# Fitting a minibinder to an archaeal kinase

Picture a methionine on the side of a helix, a flexible, oily side chain in a neighborhood full of lysines. It belongs to our target, the GTP-dependent dephospho-CoA kinase of a Candidatus Bathyarchaeota archaeon.

Here is the target sequence: MPNKHKFPPKLEEQLKKPWGKLIRGSYKETVQKIKKIVMEENPKLLITVGDAVSRNLVENGILPKLMIIDNKIMRSPVESSIKLKADEELEVENPPGTINEEAMKAIQRALEIAGRVKIVVNGEEDLLTPAAAFLAPKNSIIIYGQPKEGVVVVKVTEQLKAEAEEIIKAIKELRKTK

And here is our starting binder, with 70 residues and two helices: NKMKEKIKKIAYDIIEKLENIKIALDLIEADAKEDPEDEKMKKIIKKAQFLKNQADKLIALLREIIELLN

Co-folded model of the target and the binder:
């Protein structure tokens, strides 16, 4: 998954590998394959992380339960309102290199409330992919962008939830050693 | 207010199912468009488009129910 913060080598390797099926190509090329996967897998919930992948899916009629974005691609509130249809919007802080407790609570709340939710992150949203994987029900799907390669489709399994928990703990422990 | 939240939850659940039906209809339409000169495929495309429009109408009515509860 994408990550702009520098971590120790073991953690960097875990974060760089795709967490699921990599679908190569542009967003126009990948969206049809994503439609098929979503219908075939019949996920419990659909979650997106990242502005570009969220926009691409919404514009093509794939509407996530939860979109986690930072609005850096969108330049105005009007574009945000038109592009992303959500029933609720939450705003959180998530400093680079962290998985903030406030962001964790917002994800948990978003998964519990009715309707579609957009979480706008002040900071960095990429590390919230492990947070979403840990908190989401089993058989949910998370979709995130892999820069210059395509998109990654992640099925939330017990194994993935355990990996996500390890990453969250590792990031928390790095903060403690300082 | 618990009854209102229950009804809203059910209405949103139905909307989600209708959106998923629209995605399935998109896939039917895309497959049929691979043989666009076949007369049966032309009929399937028209039916898929019609069904998507009907799903949109049902979604709009369900959102009216939700608005009544806001």
């Amino acid at each position: 998954m994408p990550n702009k913060h520098k971590f120790p080598p073991k953690l960097e390797e875990q974060l760089k590998k795709p967490w699921g099926k990599l679908i190569r190509g542009s967003y126009k090329e990948t969206v049809q394959k994503i439609k098929k996967i979503v219908m075939e897998e019949n996920p419990k919930l659909l979650i997106t992380v990242g502005d570009a992948v969220s926009r691409n899916l919404v514009e093509n009629g794939i509407l996530p339960k939860l979109m986690i974005i930072d609005n850096k691609i969108m330049r105005s509130p009007v574009e945000s309102s038109i592009k992303l249809k959500a029933d609720e919007e939450l705003e959180v802080e998530n400093p680079p290199g962290t998985i903030n407790e406030e962001a964790m609570k917002a994800i948990q709340r978003a998964l519990e409330i009715a309707g579609r939710v957009k979480i706008v992150v002040n900071g960095e949203e990429d590390l919230l992919t492990p947070a979403a994987a840990f908190l989401a029900p089993k058989n949910s799907i998370i979709i995130y962008g892999q820069p210059k390669e395509g998109v990654v489709v992640v099925k939330v399994t017990e194994q993935l939830k355990a990996e996500a928990e390890e990453i969250i703990k590792a990031i928390k422990e790095l903060r403690k050693t300082k | 207010n618990k009854m209102k939240e229950k009804i809203k939850k059910i209405a949103y659940d139905i909307i989600e199912k209708l959106e998923n039906i629209k995605i399935a209809l998109d896939l039917i339409e895309a497959d049929a468009k691979e043989d666009p000169e076949d007369e049966k495929m032309k009929k399937i495309i028209k039916k898929a488009q019609f069904l998507k429009n009907q799903a949109d109408k049902l979604i709009a009515l369900l959102r009216e129910i939700i608005e009544l509860l806001n």

Nobody has made or assayed these binders, so every structure and binding effect is a prediction. We compare each trial with the best design so far, which we call the reference. At first that is the starting binder, which has no reliable placement on the target.

## Trial 1: L27F + A30W + R63A

With L27F + A30W + R63A, predicted binding is weaker. The binder gains two aromatic rings on helix 1 and loses a charge on helix 2. Neither version docks convincingly, so contacts cannot tell us why.

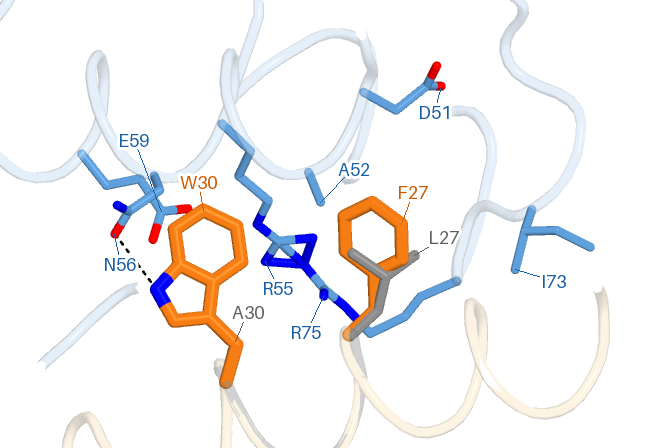
L27F + A30W near target R55, N56 and E59, with the old binder laid onto the new placement, old side chains gray, new ones orange and target residues blue. Throughout, dashed lines are the polar contacts of just the one model drawn; the discussion ignores those that don't recur across predictions.

## Trial 2: Y12F + N20R + R63N

The predicted effect of Y12F + N20R + R63N is positive, and we have a new reference with a defined interface. Binder F12 rests against target D87, A114 and G115, where small side chains plausibly leave room for a ring. R20 lies along target V38 and P43, hydrogen bonding to N42 and the P43 backbone. N63 makes no lasting contact. Since the mutations arrive together, we cannot divide the credit.

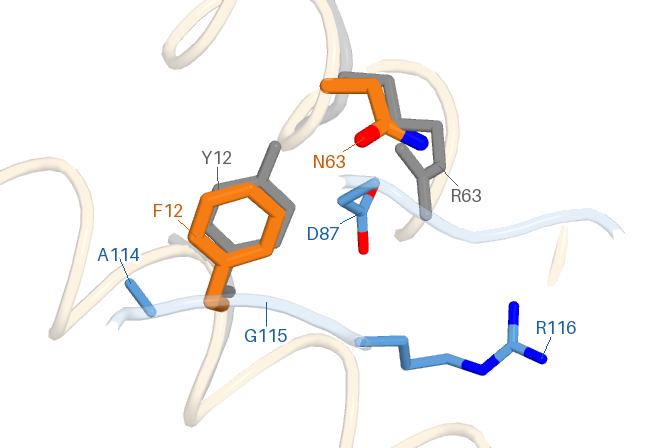
Y12F + R63N, with target D87, A114, G115 and R116.

## Trial 3: A24P

A24P makes predicted binding much weaker. Binder A24 sits against our methionine, target M39, and with proline the binder no longer docks reliably. Proline lacks the backbone NH that a helix needs, so it probably distorts helix 1.

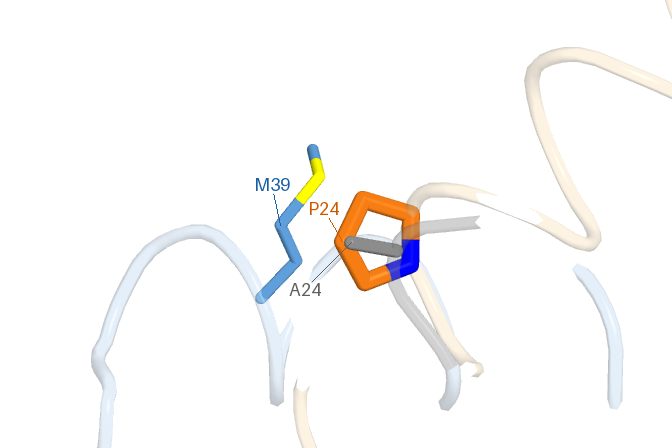
A24P beside target M39.

## Trial 4: A30E

Next comes A30E, and predicted binding is essentially unchanged. Alanine and glutamate both just graze target Q32, suggesting that this spot on helix 1 lies at the rim, where a charge can stay in water. We keep alanine.

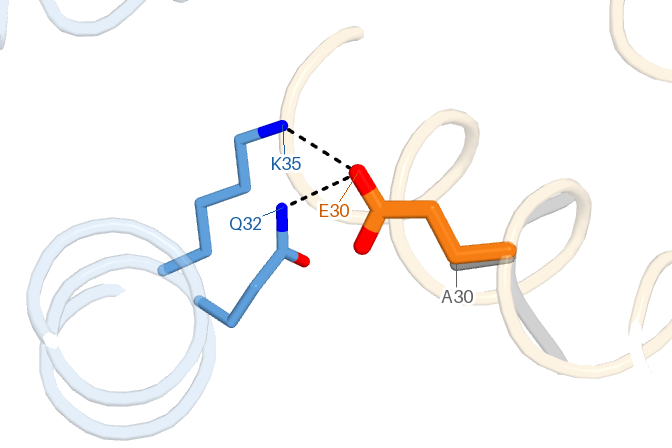
A30E with target Q32 and K35.

## Trial 5: E19M

For E19M, the predicted effect is large and positive, and methionine joins the reference. Binder E19 presses against target L63, whereas M19 only brushes L63 and R116. The contacts alone do not explain the gain. Perhaps what helps is removing a carboxylate from beside a leucine, where it would give up water without finding a partner.

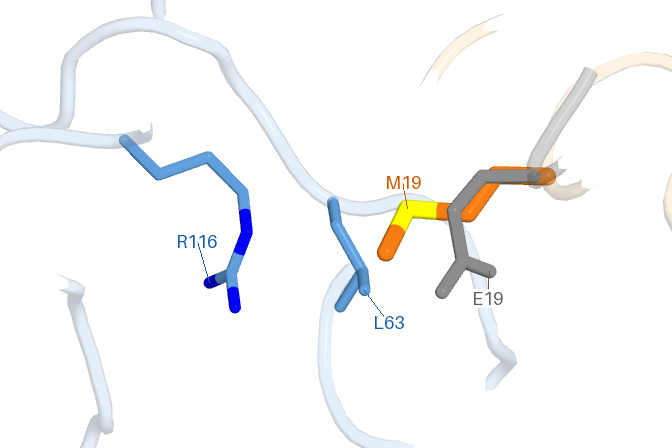
E19M with target L63 and R116.

## Trial 6: A30S

A30S leaves predicted binding about where it is. In this reference, binder A30 has no consistent contact, while serine hydrogen bonds to target Q32. An exposed bond may simply replace one with water. Alanine stays.

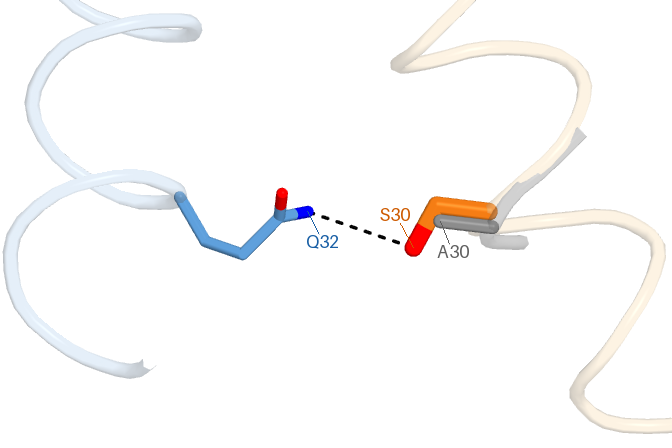
A30S beside target Q32.

## Trial 7: N63R

Now take N63R: predicted binding is weaker. Yet arginine reaches from binder helix 2 to form a salt bridge with target D87, where asparagine has no regular partner. The contacts leave this loss unexplained, and remind us that a salt bridge is no guarantee. We retain N63.

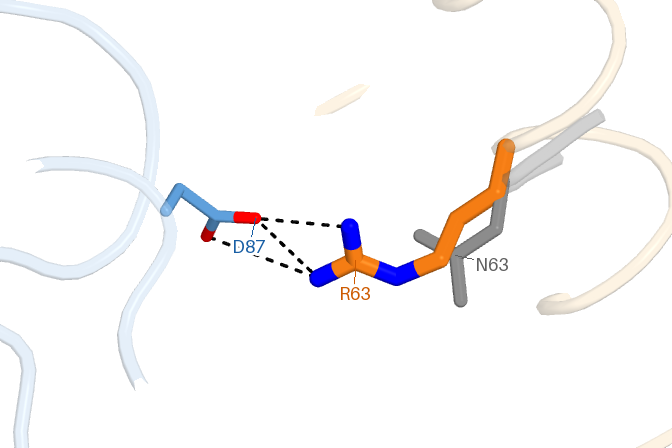
N63R beside target D87.

## Trial 8: A30L

The predicted effect of A30L is neutral. Leucine only skims target Q32, and binder D26 stops packing against target K35. Extra hydrophobic bulk seems to find little to cover here, so the reference stands.

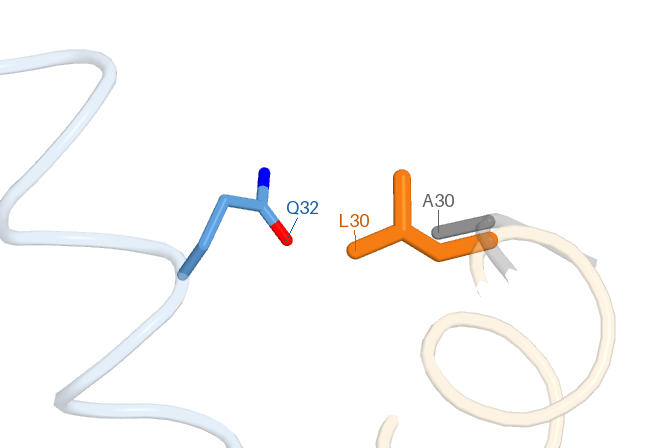
A30L beside target Q32.

## Trial 9: K9R + M19N + A30S + N63R

Combine K9R + M19N + A30S + N63R, and predicted binding is stronger. All four enter the reference. Binder K9 only grazes target A114, but the longer R9 packs against it and hydrogen bonds to the backbone of target E112. N19 keeps a light touch on L63, while S30 bonds to Q32 and R63 pairs with D87.

Remember that A30S alone is neutral and N63R alone is negative. That makes R9 a tempting explanation, but we cannot separate it from M19N or from the combination.

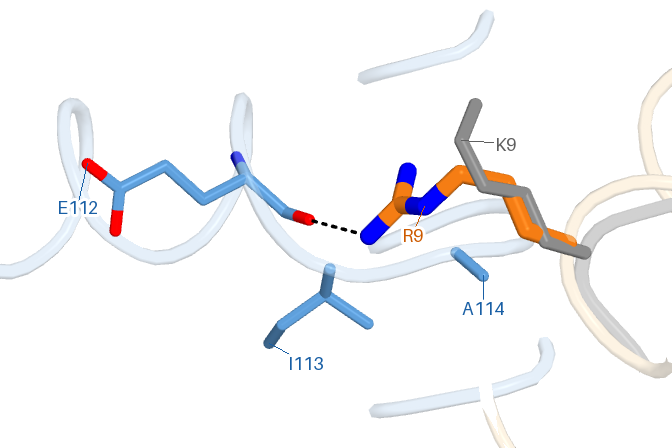
K9R with target E112, I113 and A114.

## Trial 10: R9K + F12H + R20N + A55S

R9K + F12H + R20N + A55S has a negative predicted effect. Binder K9 loses the backbone bond to target E112, and H12 keeps A114 and G115 but lets go of D87. The short N20 makes neither of arginine's hydrogen bonds and scarcely reaches V38. Position 55, on helix 2, has no persistent contact either way. The loss probably reflects some of these thinner contacts on helix 1.

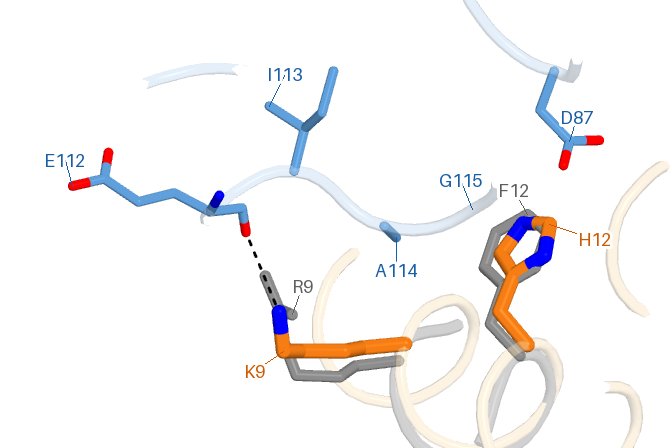
F12H + R9K with target D87, E112, A114 and G115.

## Trial 11: R20I + S30H + R63H

Predicted binding is weaker with R20I + S30H + R63H. Binder I20 has no side-chain donor for the target loop at N42 and P43, and only brushes V38. H30 leans on Q32 without serine's hydrogen bond, and H63 gives up the D87 salt bridge. Given the earlier single mutations at 30 and 63, R20I is the likeliest cause, though it is not isolated.

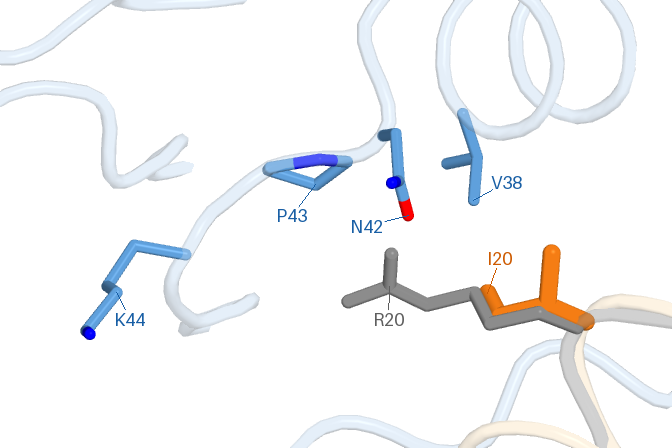
R20I with target V38, N42, P43 and K44.

## Trial 12: F12H + R20N + I23T

With F12H + R20N + I23T, the predicted effect is strongly negative, and no dependable placement remains. In the reference, binder I23 nestles against target K35 and I62. The other two mutations both appear in trial 10, which still docks, so suspicion falls on the smaller, more polar threonine.

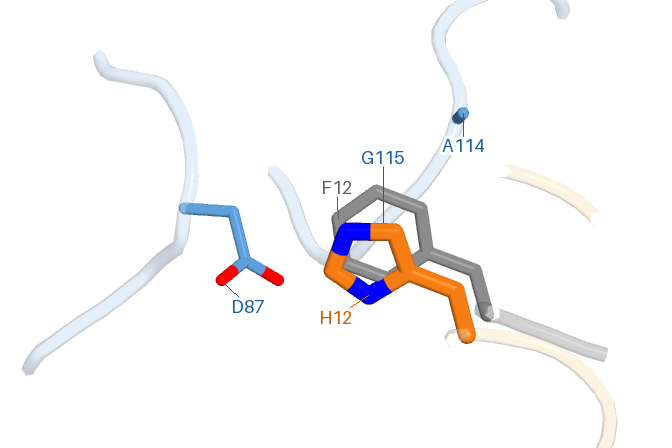
F12H with target D87, A114 and G115.

## Trial 13: R9H + F12Y + N19L + R63F

R9H + F12Y + N19L + R63F gives much weaker predicted binding. Binder H9 still meets target A114 but loses the E112 backbone bond, and F63 hardly touches D87. Y12 keeps phenylalanine's three neighbors, and L19 actually packs more closely on L63 than asparagine does. Lost polar contacts or the added hydroxyl at 12 may contribute, but the contacts do not clearly account for so large a drop.

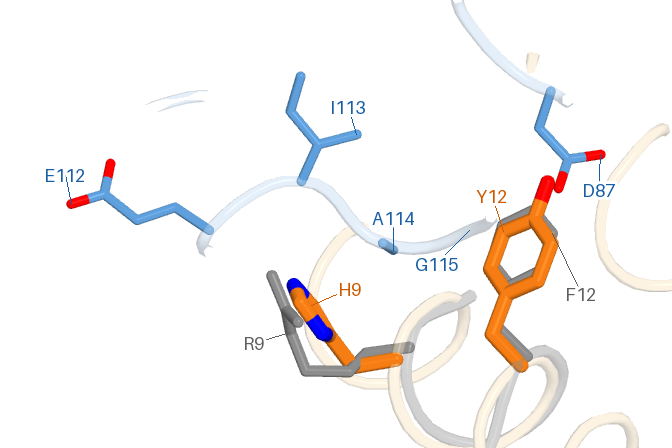
F12Y + R9H with target D87, E112, A114 and G115.

## Trial 14: I23T

Here is I23T by itself, and predicted binding is far weaker. One mutation is enough to leave the binder without a reliable placement. Isoleucine covers target I62 and, presumably, the hydrocarbon stem of K35. Threonine is similarly branched, but it likely fills less of that space and brings a hydroxyl into an oily contact.

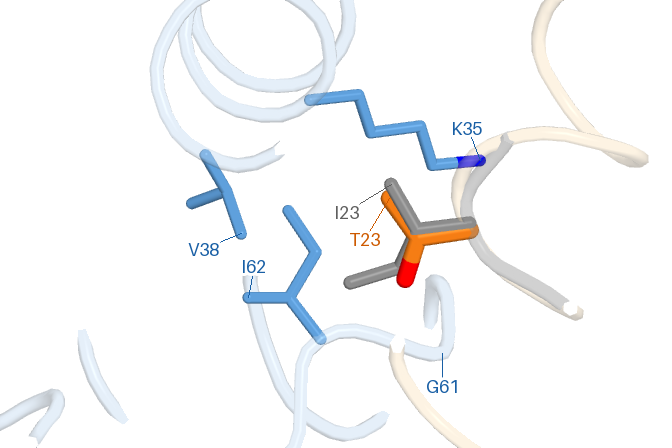
I23T laid onto the reference's placement, with target K35, V38, G61 and I62.

## Trial 15: R9K + N19T + R20M + R63W

For R9K + N19T + R20M + R63W, we get a large negative predicted effect. Binder T19, M20 and W63 pack against target L63, V38 and D87, respectively. But the hydrogen bonds to E112, N42 and P43 vanish, along with the D87 salt bridge and the bond from binder S30 to Q32. Packing apparently cannot replace this set of polar contacts.

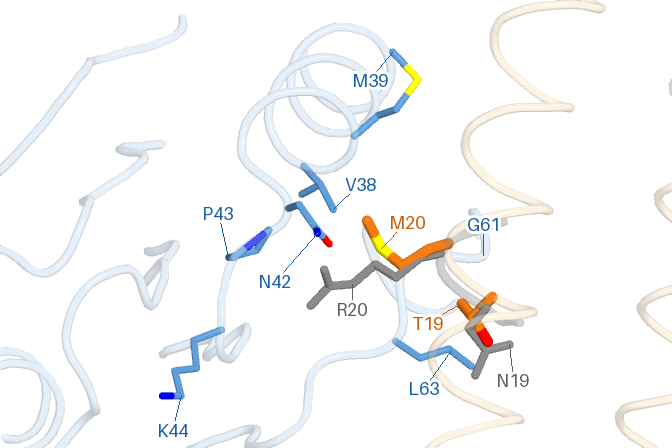
R20M + N19T with target V38, N42, P43 and L63.

## Trial 16: F12Y + R20I + I23E

F12Y + R20I + I23E leaves predicted binding much weaker, with no trustworthy placement. Binder Y12 and I20 each appear in earlier variants that still dock. That points toward E23, whose charge would land beside target I62, although all three may contribute.

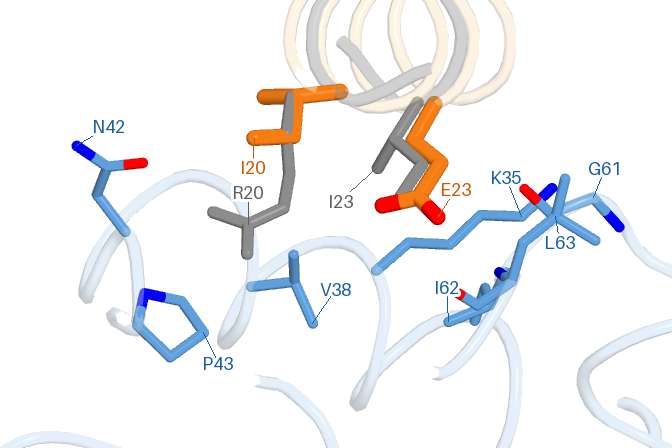
R20I + I23E laid onto the reference's placement, with target K35, V38, N42, P43 and I62.

## What this target wants

Our best design comes from trial 9, carrying K9R + Y12F + E19N + N20R + A30S relative to the start. Its interface is modelled with confidence, and its predicted binding is far stronger than the starting binder's.

Here is its sequence: NKMKEKIKRIAFDIIEKLNRIKIALDLIESDAKEDPEDEKMKKIIKKAQFLKNQADKLIALLREIIELLN

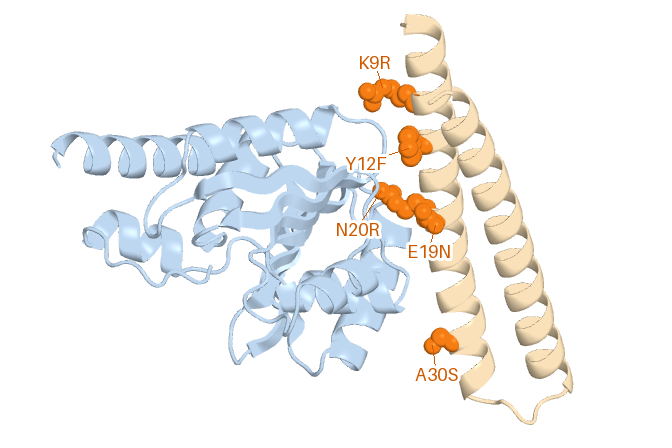
The whole final complex, with the target pale blue, the binder pale orange and side chains that differ from the start as orange spheres.

The predictions favor an intact helix 1 with a hydrophobic center. Binder I23, against target K35 and I62, has the clearest support. Beside it, A24 and L27 cover target M39, L27 also meets K35 and K36, and D26 forms a salt bridge with K35.

Further along the helix, they favor phenylalanine at 12, over target A114 and G115, and long hydrogen-bond donors at 9 and 20, where arginines reach the target backbone. That evidence comes only from combined mutations. At 19, an uncharged side chain looks preferable to glutamate, and closer packing does not reliably help. Position 30 tolerates varied chemistry, while the salt bridge from R63 shows no benefit on its own.

Finally, the predictions argue against proline at 24, a polar or charged residue at 23, and trading several hydrogen bonds for bulk alone.